Substitutions in a nanobody against a nucleoside 2-deoxyribosyltransferase

The target was the nucleoside 2-deoxyribosyltransferase of Candidatus Nealsonbacteria bacterium RIFCSPHIGHO2_02_FULL_43_13.

Target sequence: MKKTTIYLAGPLFGVADRHHNLLLARELERLGYAVILPQKEALKFFKDGKFDLVAVCESCLSDATKNDVVVANIDGSSADDGTSIEVGMAIFSKRNRYGSFLGQPLVICVRTDFRTASDREVGINAMFRLSDKIIEKPAYANSFEEVEKFYKELVQEIHEYILLRLGKI

Starting nanobody, numbered sequentially along the chain: QVKLQESGGGLVQPGGSLRLSCASSVPISSFTSVGWYRQAPGKQRELVAGILRNGDPVYADSVKGRFTISRDDAKNTVFLQMNSLTTEDTAVYYCNARIIRGPDPYNYWGQGTQVTVSS

The two are predicted to dock like this:
Amino acid sequence: MKKTTIYLAGPLFGVADRHHNLLLARELERLGYAVILPQKEALKFFKDGKFDLVAVCESCLSDATKNDVVVANIDGSSADDGTSIEVGMAIFSKRNRYGSFLGQPLVICVRTDFRTASDREVGINAMFRLSDKIIEKPAYANSFEEVEKFYKELVQEIHEYILLRLGKI
Amino acid sequence: QVKLQESGGGLVQPGGSLRLSCASSVPISSFTSVGWYRQAPGKQRELVAGILRNGDPVYADSVKGRFTISRDDAKNTVFLQMNSLTTEDTAVYYCNARIIRGPDPYNYWGQGTQVTVSS
Repeated sequence: MKKTTIYLAGPLFGVADRHHNLLLARELERLGYAVILPQKEALKFFKDGKFDLVAVCESCLSDATKNDVVVANIDGSSADDGTSIEVGMAIFSKRNRYGSFLGQPLVICVRTDFRTASDREVGINAMFRLSDKIIEKPAYANSFEEVEKFYKELVQEIHEYILLRLGKI
Repeated sequence: QVKLQESGGGLVQPGGSLRLSCASSVPISSFTSVGWYRQAPGKQRELVAGILRNGDPVYADSVKGRFTISRDDAKNTVFLQMNSLTTEDTAVYYCNARIIRGPDPYNYWGQGTQVTVSS
């Protein structure tokens, strides 16, 4: 049976972001998903000491629009601009294929940033409301054990939504 | 032993309404999700509507805007309000409840209730 594919959209230039992406991918893979991790995929375009940046960008666009699911990290006072572009393209691509915002890829935005609207400087940009799902799971974990539990709970929520939304029995 | 019992099906004219109920022998809150699937003759069973533990609903494209899923935890019951029915809504409607602990869901099914939309 073909595995459901998930593209992880999110910041990837700092070690903390890269660790987040690795932990998330690991837990999703444990649930049986095939995870497309852009920080690993980009290495395919590293040749002679440099990246082919156009090829990287084209690959990311393809991955964000051609997989079954996009899981996007929208943390921060504003979401990462590359991530925001990928989310927008994924949402719009299924409109072109299906004539609506319904169907695949399923676009699931995740906010773990615990700052709330009560902070008055933090919020989720209205454009992300066009995604299929926004999961808000504020991250208060302060130990390795709590971090492990957080990721298992987060991917459980993602998994439950995917199984229901895709009609998997 | 989990038991799900559907009610509220029947014959209705196009444009009409029906309300389906699914009573659970255990608390609805014990499930990861509860909802409704349907199966028309010669077709595969398909999602109609589901409601996640946190109360978020999910609808099939073909029913969005016409159907409303809800739950009453005190009554251990899930409801499906079906408005603006068409002949394409004719099917057996099954109550479904899920527990998801690993990669695959464990499903509980009701016996089904027939909905027939006919002029």

Every structure and outcome described here came from computational prediction, and none was measured.

The first variant carried V58→Y in CDR2, where the valine lay against target residues Y161, L164 and R165. The substitution was predicted to destabilize the complex severely. The nanobody could no longer be placed reliably on the target, perhaps because a ring needed more room than this helical surface left.

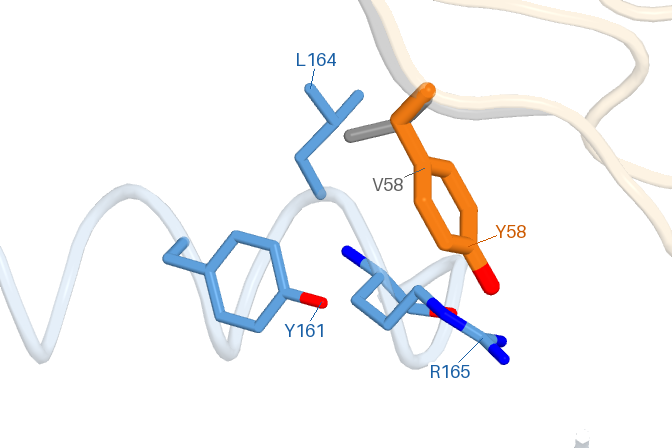
V58→Y is overlaid on the parent pose, with the old side chain in gray, the new one in orange and target Y161, L164 and R165 in blue. In every panel, a dashed line is a polar contact in that particular model; only those that persist from model to model count as bonds in the text.

In CDR3, G102→Y replaced a glycine whose backbone hydrogen-bonded to target H159. This variant was far inferior by the score. With its binding mode uncertain, there were no contacts to interpret, but the loop may have had no space for a side chain here.

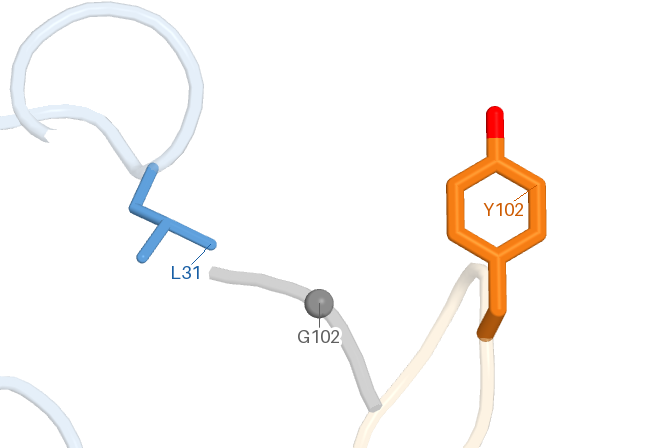
G102→Y is superimposed on the parent pose beside target L31.

G102→P put proline at the same backbone contact with target H159. It too was predicted to be strongly deleterious, and no dependable arrangement emerged. Proline restricts the backbone and lacks an amide hydrogen; taken with the tyrosine result, this suggested that the loop relied on glycine's small size or conformational freedom.

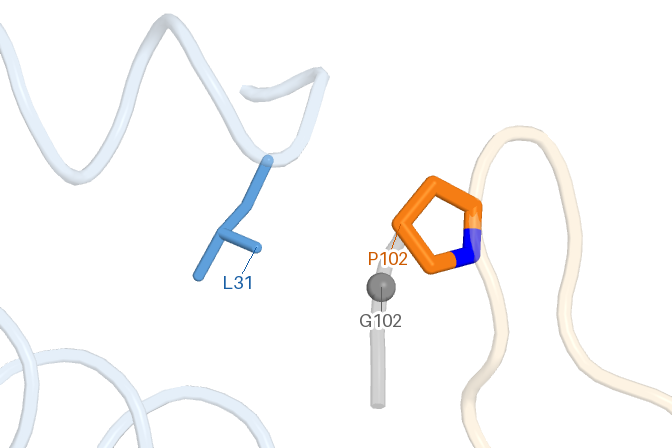
G102→P is shown with target L31.

R98→E reversed the charge of a CDR3 arginine that hydrogen-bonded to the backbone of target L163 and K168. The change was predicted to be very harmful, and it left the nanobody's position unresolved. Glutamate is shorter than arginine, and its carboxylate would probably have been a poor neighbor for backbone carbonyls at the end of the target helix.

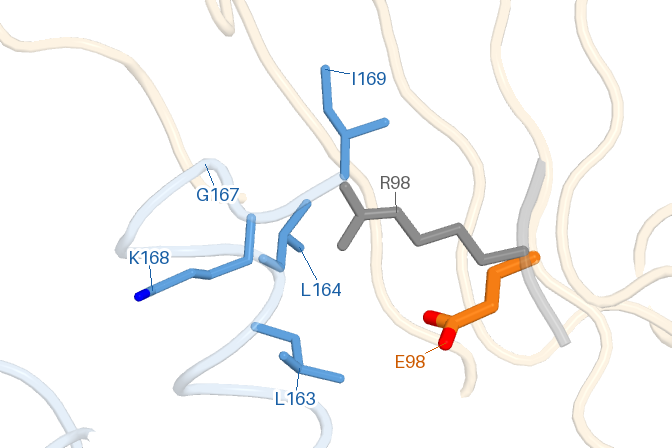
R98→E is laid over the parent pose among target L163, L164, G167, K168 and I169.

I100→V trimmed a CDR3 isoleucine that rested on target E160 and L163 and made a backbone hydrogen bond to target Q156. This was predicted to stabilize the complex, and the variant became the parent sequence. Valine kept the same contacts, so they did not explain the gain; a smaller side chain may simply have fitted more easily.

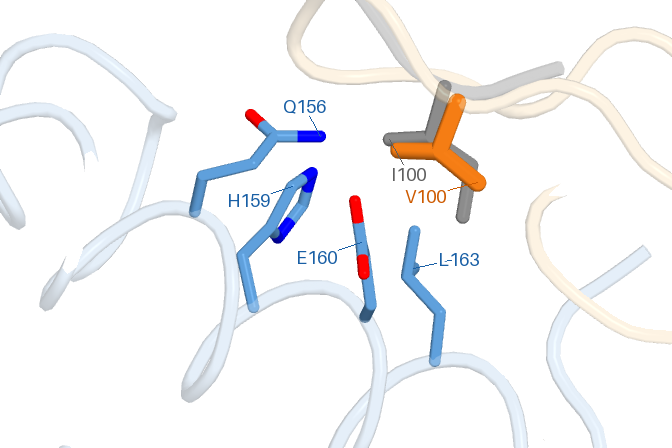
I100→V appears with target Q156, H159, E160 and L163.

Next came S33→W in CDR1, at a serine that only grazed target L164. By the score, the result was far inferior to the parent sequence. No trustworthy model of the complex was obtained, and the serine's light contact probably did not signal a cavity large enough for an indole.

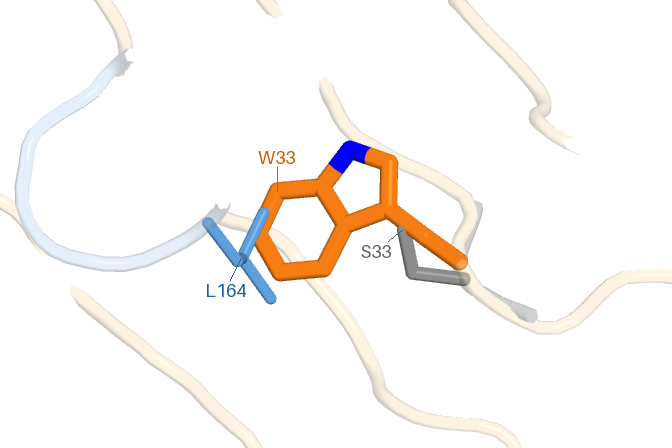
S33→W is overlaid on the parent pose next to target L164.

R101→H changed a CDR3 arginine that had no persistent contact with the target. It was predicted to be neutral and was not carried forward. Histidine found no steady partner either, consistent with a side chain that contributed little to the interface.

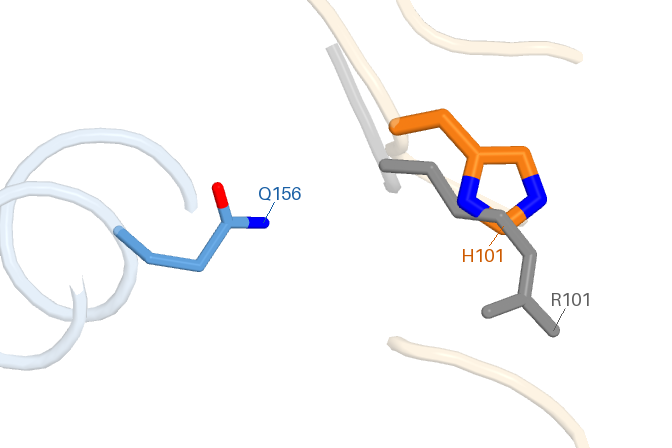
R101→H is drawn with target Q156.

Further along CDR3, P105→Y replaced a proline that touched target L163 and I169. The substitution was predicted to be beneficial and joined V100 in the parent sequence. The tyrosine lay across target L163, G167 and K168 and hydrogen-bonded to the K168 backbone. Binder N107 also gained a bond to that backbone, and binder R98 settled against target L163. In exchange, binder V100 lost its bond to target Q156 and its contact with E160, and binder P103 lost its backbone bond to target H159. A fuller grip on the target's C-terminal tail apparently outweighed those losses.

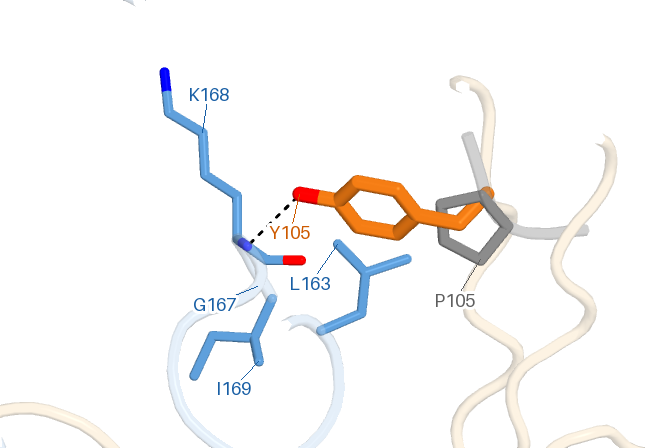
P105→Y is shown with target L163, G167, K168 and I169.

V58→Y was then tried in this new background, where the valine still met target Y161, L164 and R165. Once more it was predicted to be highly destabilizing, with no well-defined placement of the nanobody. The CDR3 changes had seemingly done nothing to make room for a ring in CDR2.

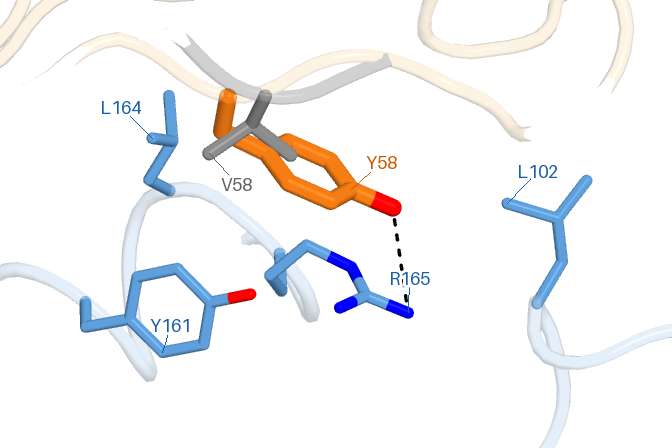
V58→Y appears with target L102, Y161, L164 and R165.

R98→M removed the charge from the binder arginine, which now both leaned on target L163 and bonded to its backbone. The change was predicted to be harmless, though no improvement, so arginine stayed. Methionine contacted target L163 and G167, and the nanobody shifted. Binder V100 regained target E160, and the backbones of binder G102 and P103 bonded to target Q156 and H159, respectively. Meanwhile framework Y37 and R45 left target I169, and framework L47 left target L164. A long neutral chain seemed an adequate substitute, with gains in CDR3 offsetting losses in the framework.

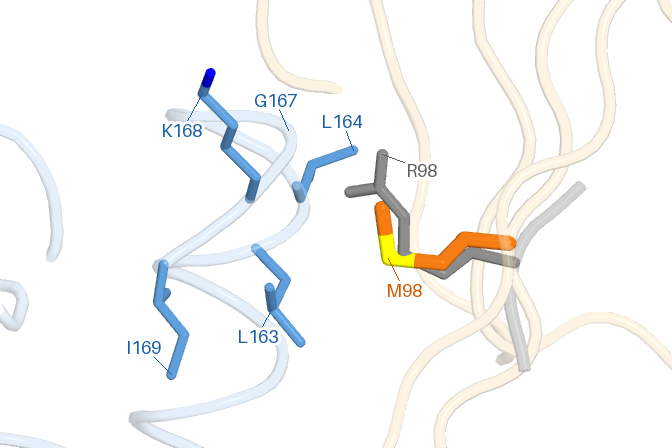
R98→M is drawn among target L163, L164, G167, K168 and I169.

Back in CDR2, D56→S replaced an aspartate that formed a salt bridge with K133, on a strand of the target. The substitution was predicted to be neutral, and the parent sequence kept aspartate. Serine hydrogen-bonded to the same lysine, which suggested that a polar partner was enough and the negative charge was dispensable.

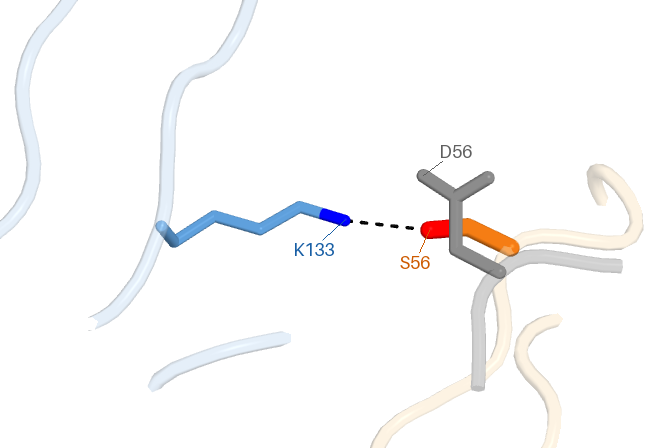
D56→S is shown beside target K133.

V100→H introduced a ring where the binder valine touched target L163. This variant was predicted to be strongly deleterious. Histidine only brushed target Q156, H159 and L163. Binder G102 lost its bond to target H159, and binder Y37 and R45 came off target I169, although Y37 gained a bond to the target L164 backbone. The bulkier residue probably kept CDR3 from seating against the helix.

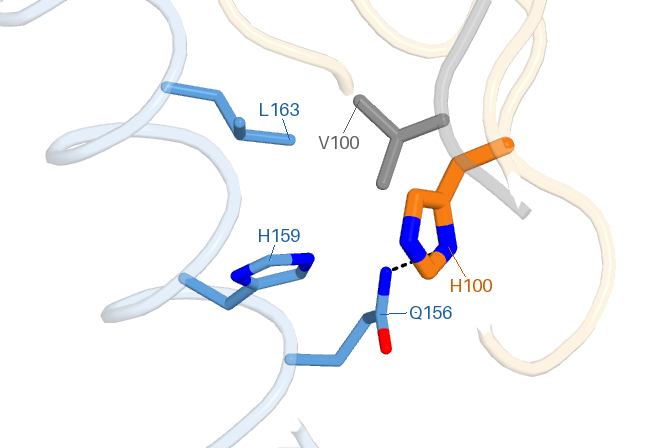
V100→H appears with target Q156, H159 and L163.

Y105→H exchanged one ring for another, at the CDR3 tyrosine that covered target L163, G167 and K168 and bonded to the K168 backbone. The variant was inferior by the score. Histidine retained only the contact with target L163, binder N107 lost its own bond to K168, and binder Y37 and R45 parted from target I169. A new bond from binder Y37 to the target L164 backbone and a contact between binder V100 and target E160 did not make up the difference. The smaller ring was probably too short to engage the tail.

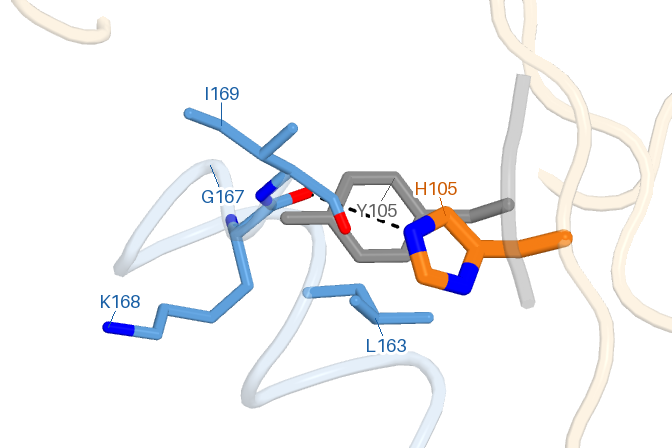
Y105→H is drawn with target L163, G167, K168 and I169.

R98→V placed a short, branched residue where the binder arginine lay against target L163 and bonded to its backbone. It was predicted to destabilize the complex greatly. Valine made no lasting contact with the target, binder V100 lost target L163, and binder Y37 and R45 lost target I169, with Y37 bonding to the L164 backbone instead. Since methionine had been tolerated and glutamate had not, this position appeared to need reach without a negative charge.

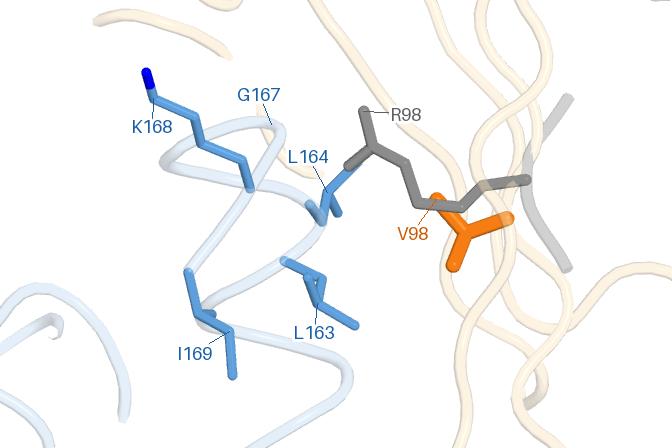
R98→V is shown among target L163, L164, G167, K168 and I169.

V100→S swapped the CDR3 valine, whose one contact was with target L163, for a small polar residue. This was predicted to be helpful, and serine entered the parent sequence alongside Y105. It gave up target L163 but hydrogen-bonded to target Q156. Elsewhere, binder R53 came against target E160, while framework L47 touched target F101 and framework D61 bonded to its backbone. Valine had improved on isoleucine, serine on valine, and histidine had fared badly, so less bulk here may have let the whole nanobody settle, with the hydroxyl suiting the nearby glutamine.

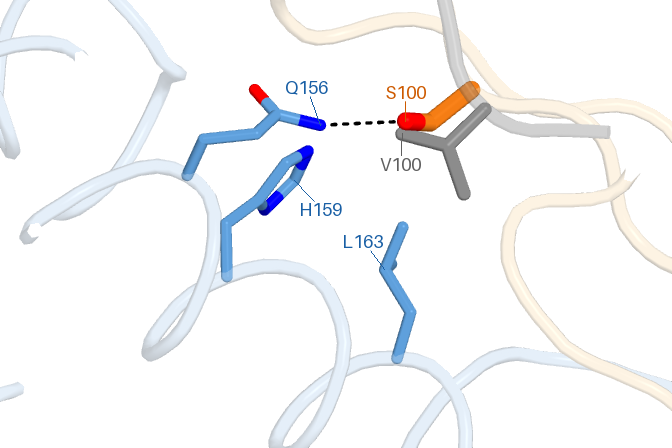
V100→S appears with target Q156, H159 and L163.

S33→D added a negative charge at the CDR1 serine, which was still in light contact with target L164. The result was predicted to be highly harmful, and the nanobody had no reliable position on the target. A carboxylate may have been ill suited to the neighborhood of a leucine and the acidic target E160. Given the tryptophan result, the site may also have been too tight for anything much larger than serine.

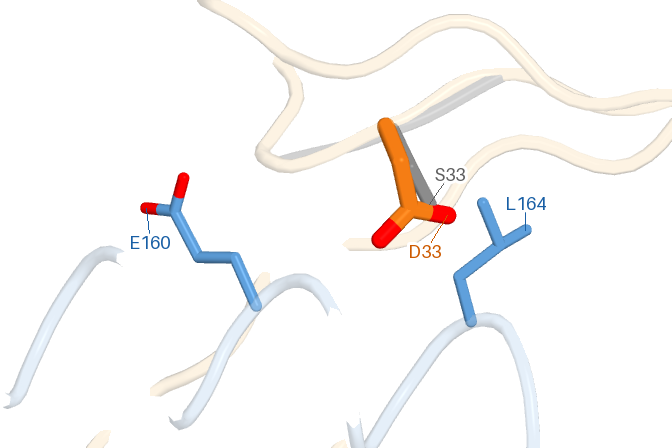
S33→D is superimposed on the parent pose with target E160 and L164.

T32→L lengthened the neighboring CDR1 residue, a threonine that rested on target E160. By the score, this variant was inferior to the parent sequence. Leucine still met target E160, and binder R98 traded its contact with target L163 for one with G167, while framework L47 and A60 lost target F101. The larger, nonpolar side chain may have nudged the nanobody away from that loop.

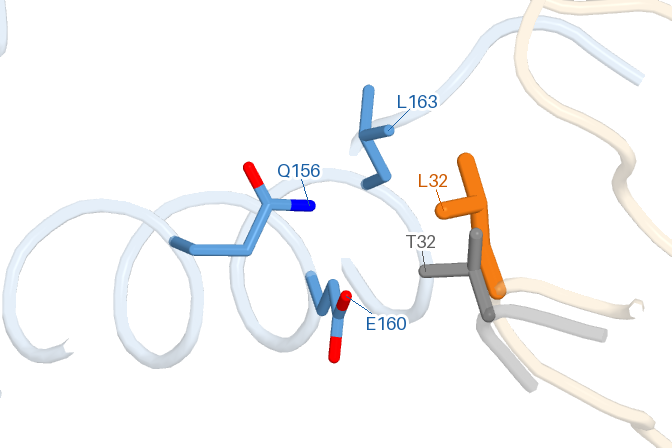
T32→L is drawn with target Q156, E160 and L163.

The best design carried I100→S, reached by way of valine, and P105→Y. It was far superior to the starting nanobody by the score, and its interface was predicted with confidence.

Final sequence: QVKLQESGGGLVQPGGSLRLSCASSVPISSFTSVGWYRQAPGKQRELVAGILRNGDPVYADSVKGRFTISRDDAKNTVFLQMNSLTTEDTAVYYCNARISRGPDYYNYWGQGTQVTVSS

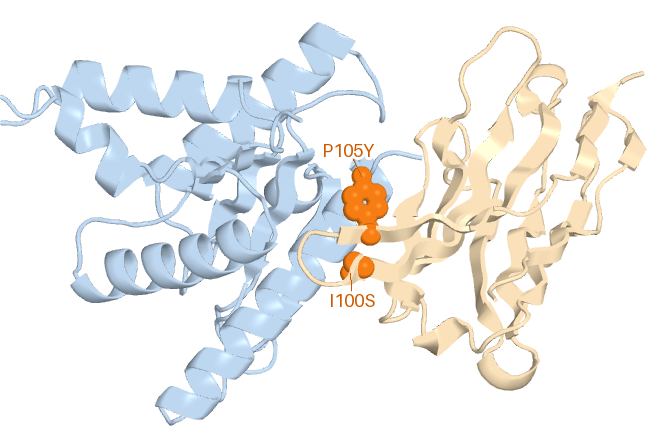
The whole final complex is shown with the target in pale blue, the nanobody in pale orange, and the side chains from I100→S and P105→Y as orange spheres.

The predictions favored a binder that lay along the target's C-terminal helix, from Q156 to R165, and held the tail beyond it. In CDR3, that meant tyrosine at 105 to cover target L163 and, with binder N107, bond to the K168 backbone. It also meant a long side chain at 98, either arginine or methionine, a small residue at 100, preferably serine facing target Q156, and glycine at 102. Outside CDR3, the modelled interface rested on a compact binder V58, with L47 and L52, against the hydrophobic patch of target F101, Y161 and L164. Binder T32 and R53 met target E160, and framework Y37, R45 and W109 gathered around target I169. Binder position 56 accepted either aspartate or serine opposite target K133, and binder position 101 tolerated histidine.

The predictions disfavored rings at binder positions 33, 58, 100 and 102, proline at 102, acidic residues at 33 and 98, a short side chain at 98, histidine in place of tyrosine at 105, and leucine at 32. Overall, they favored small side chains facing the helix and long ones reaching its end and the tail.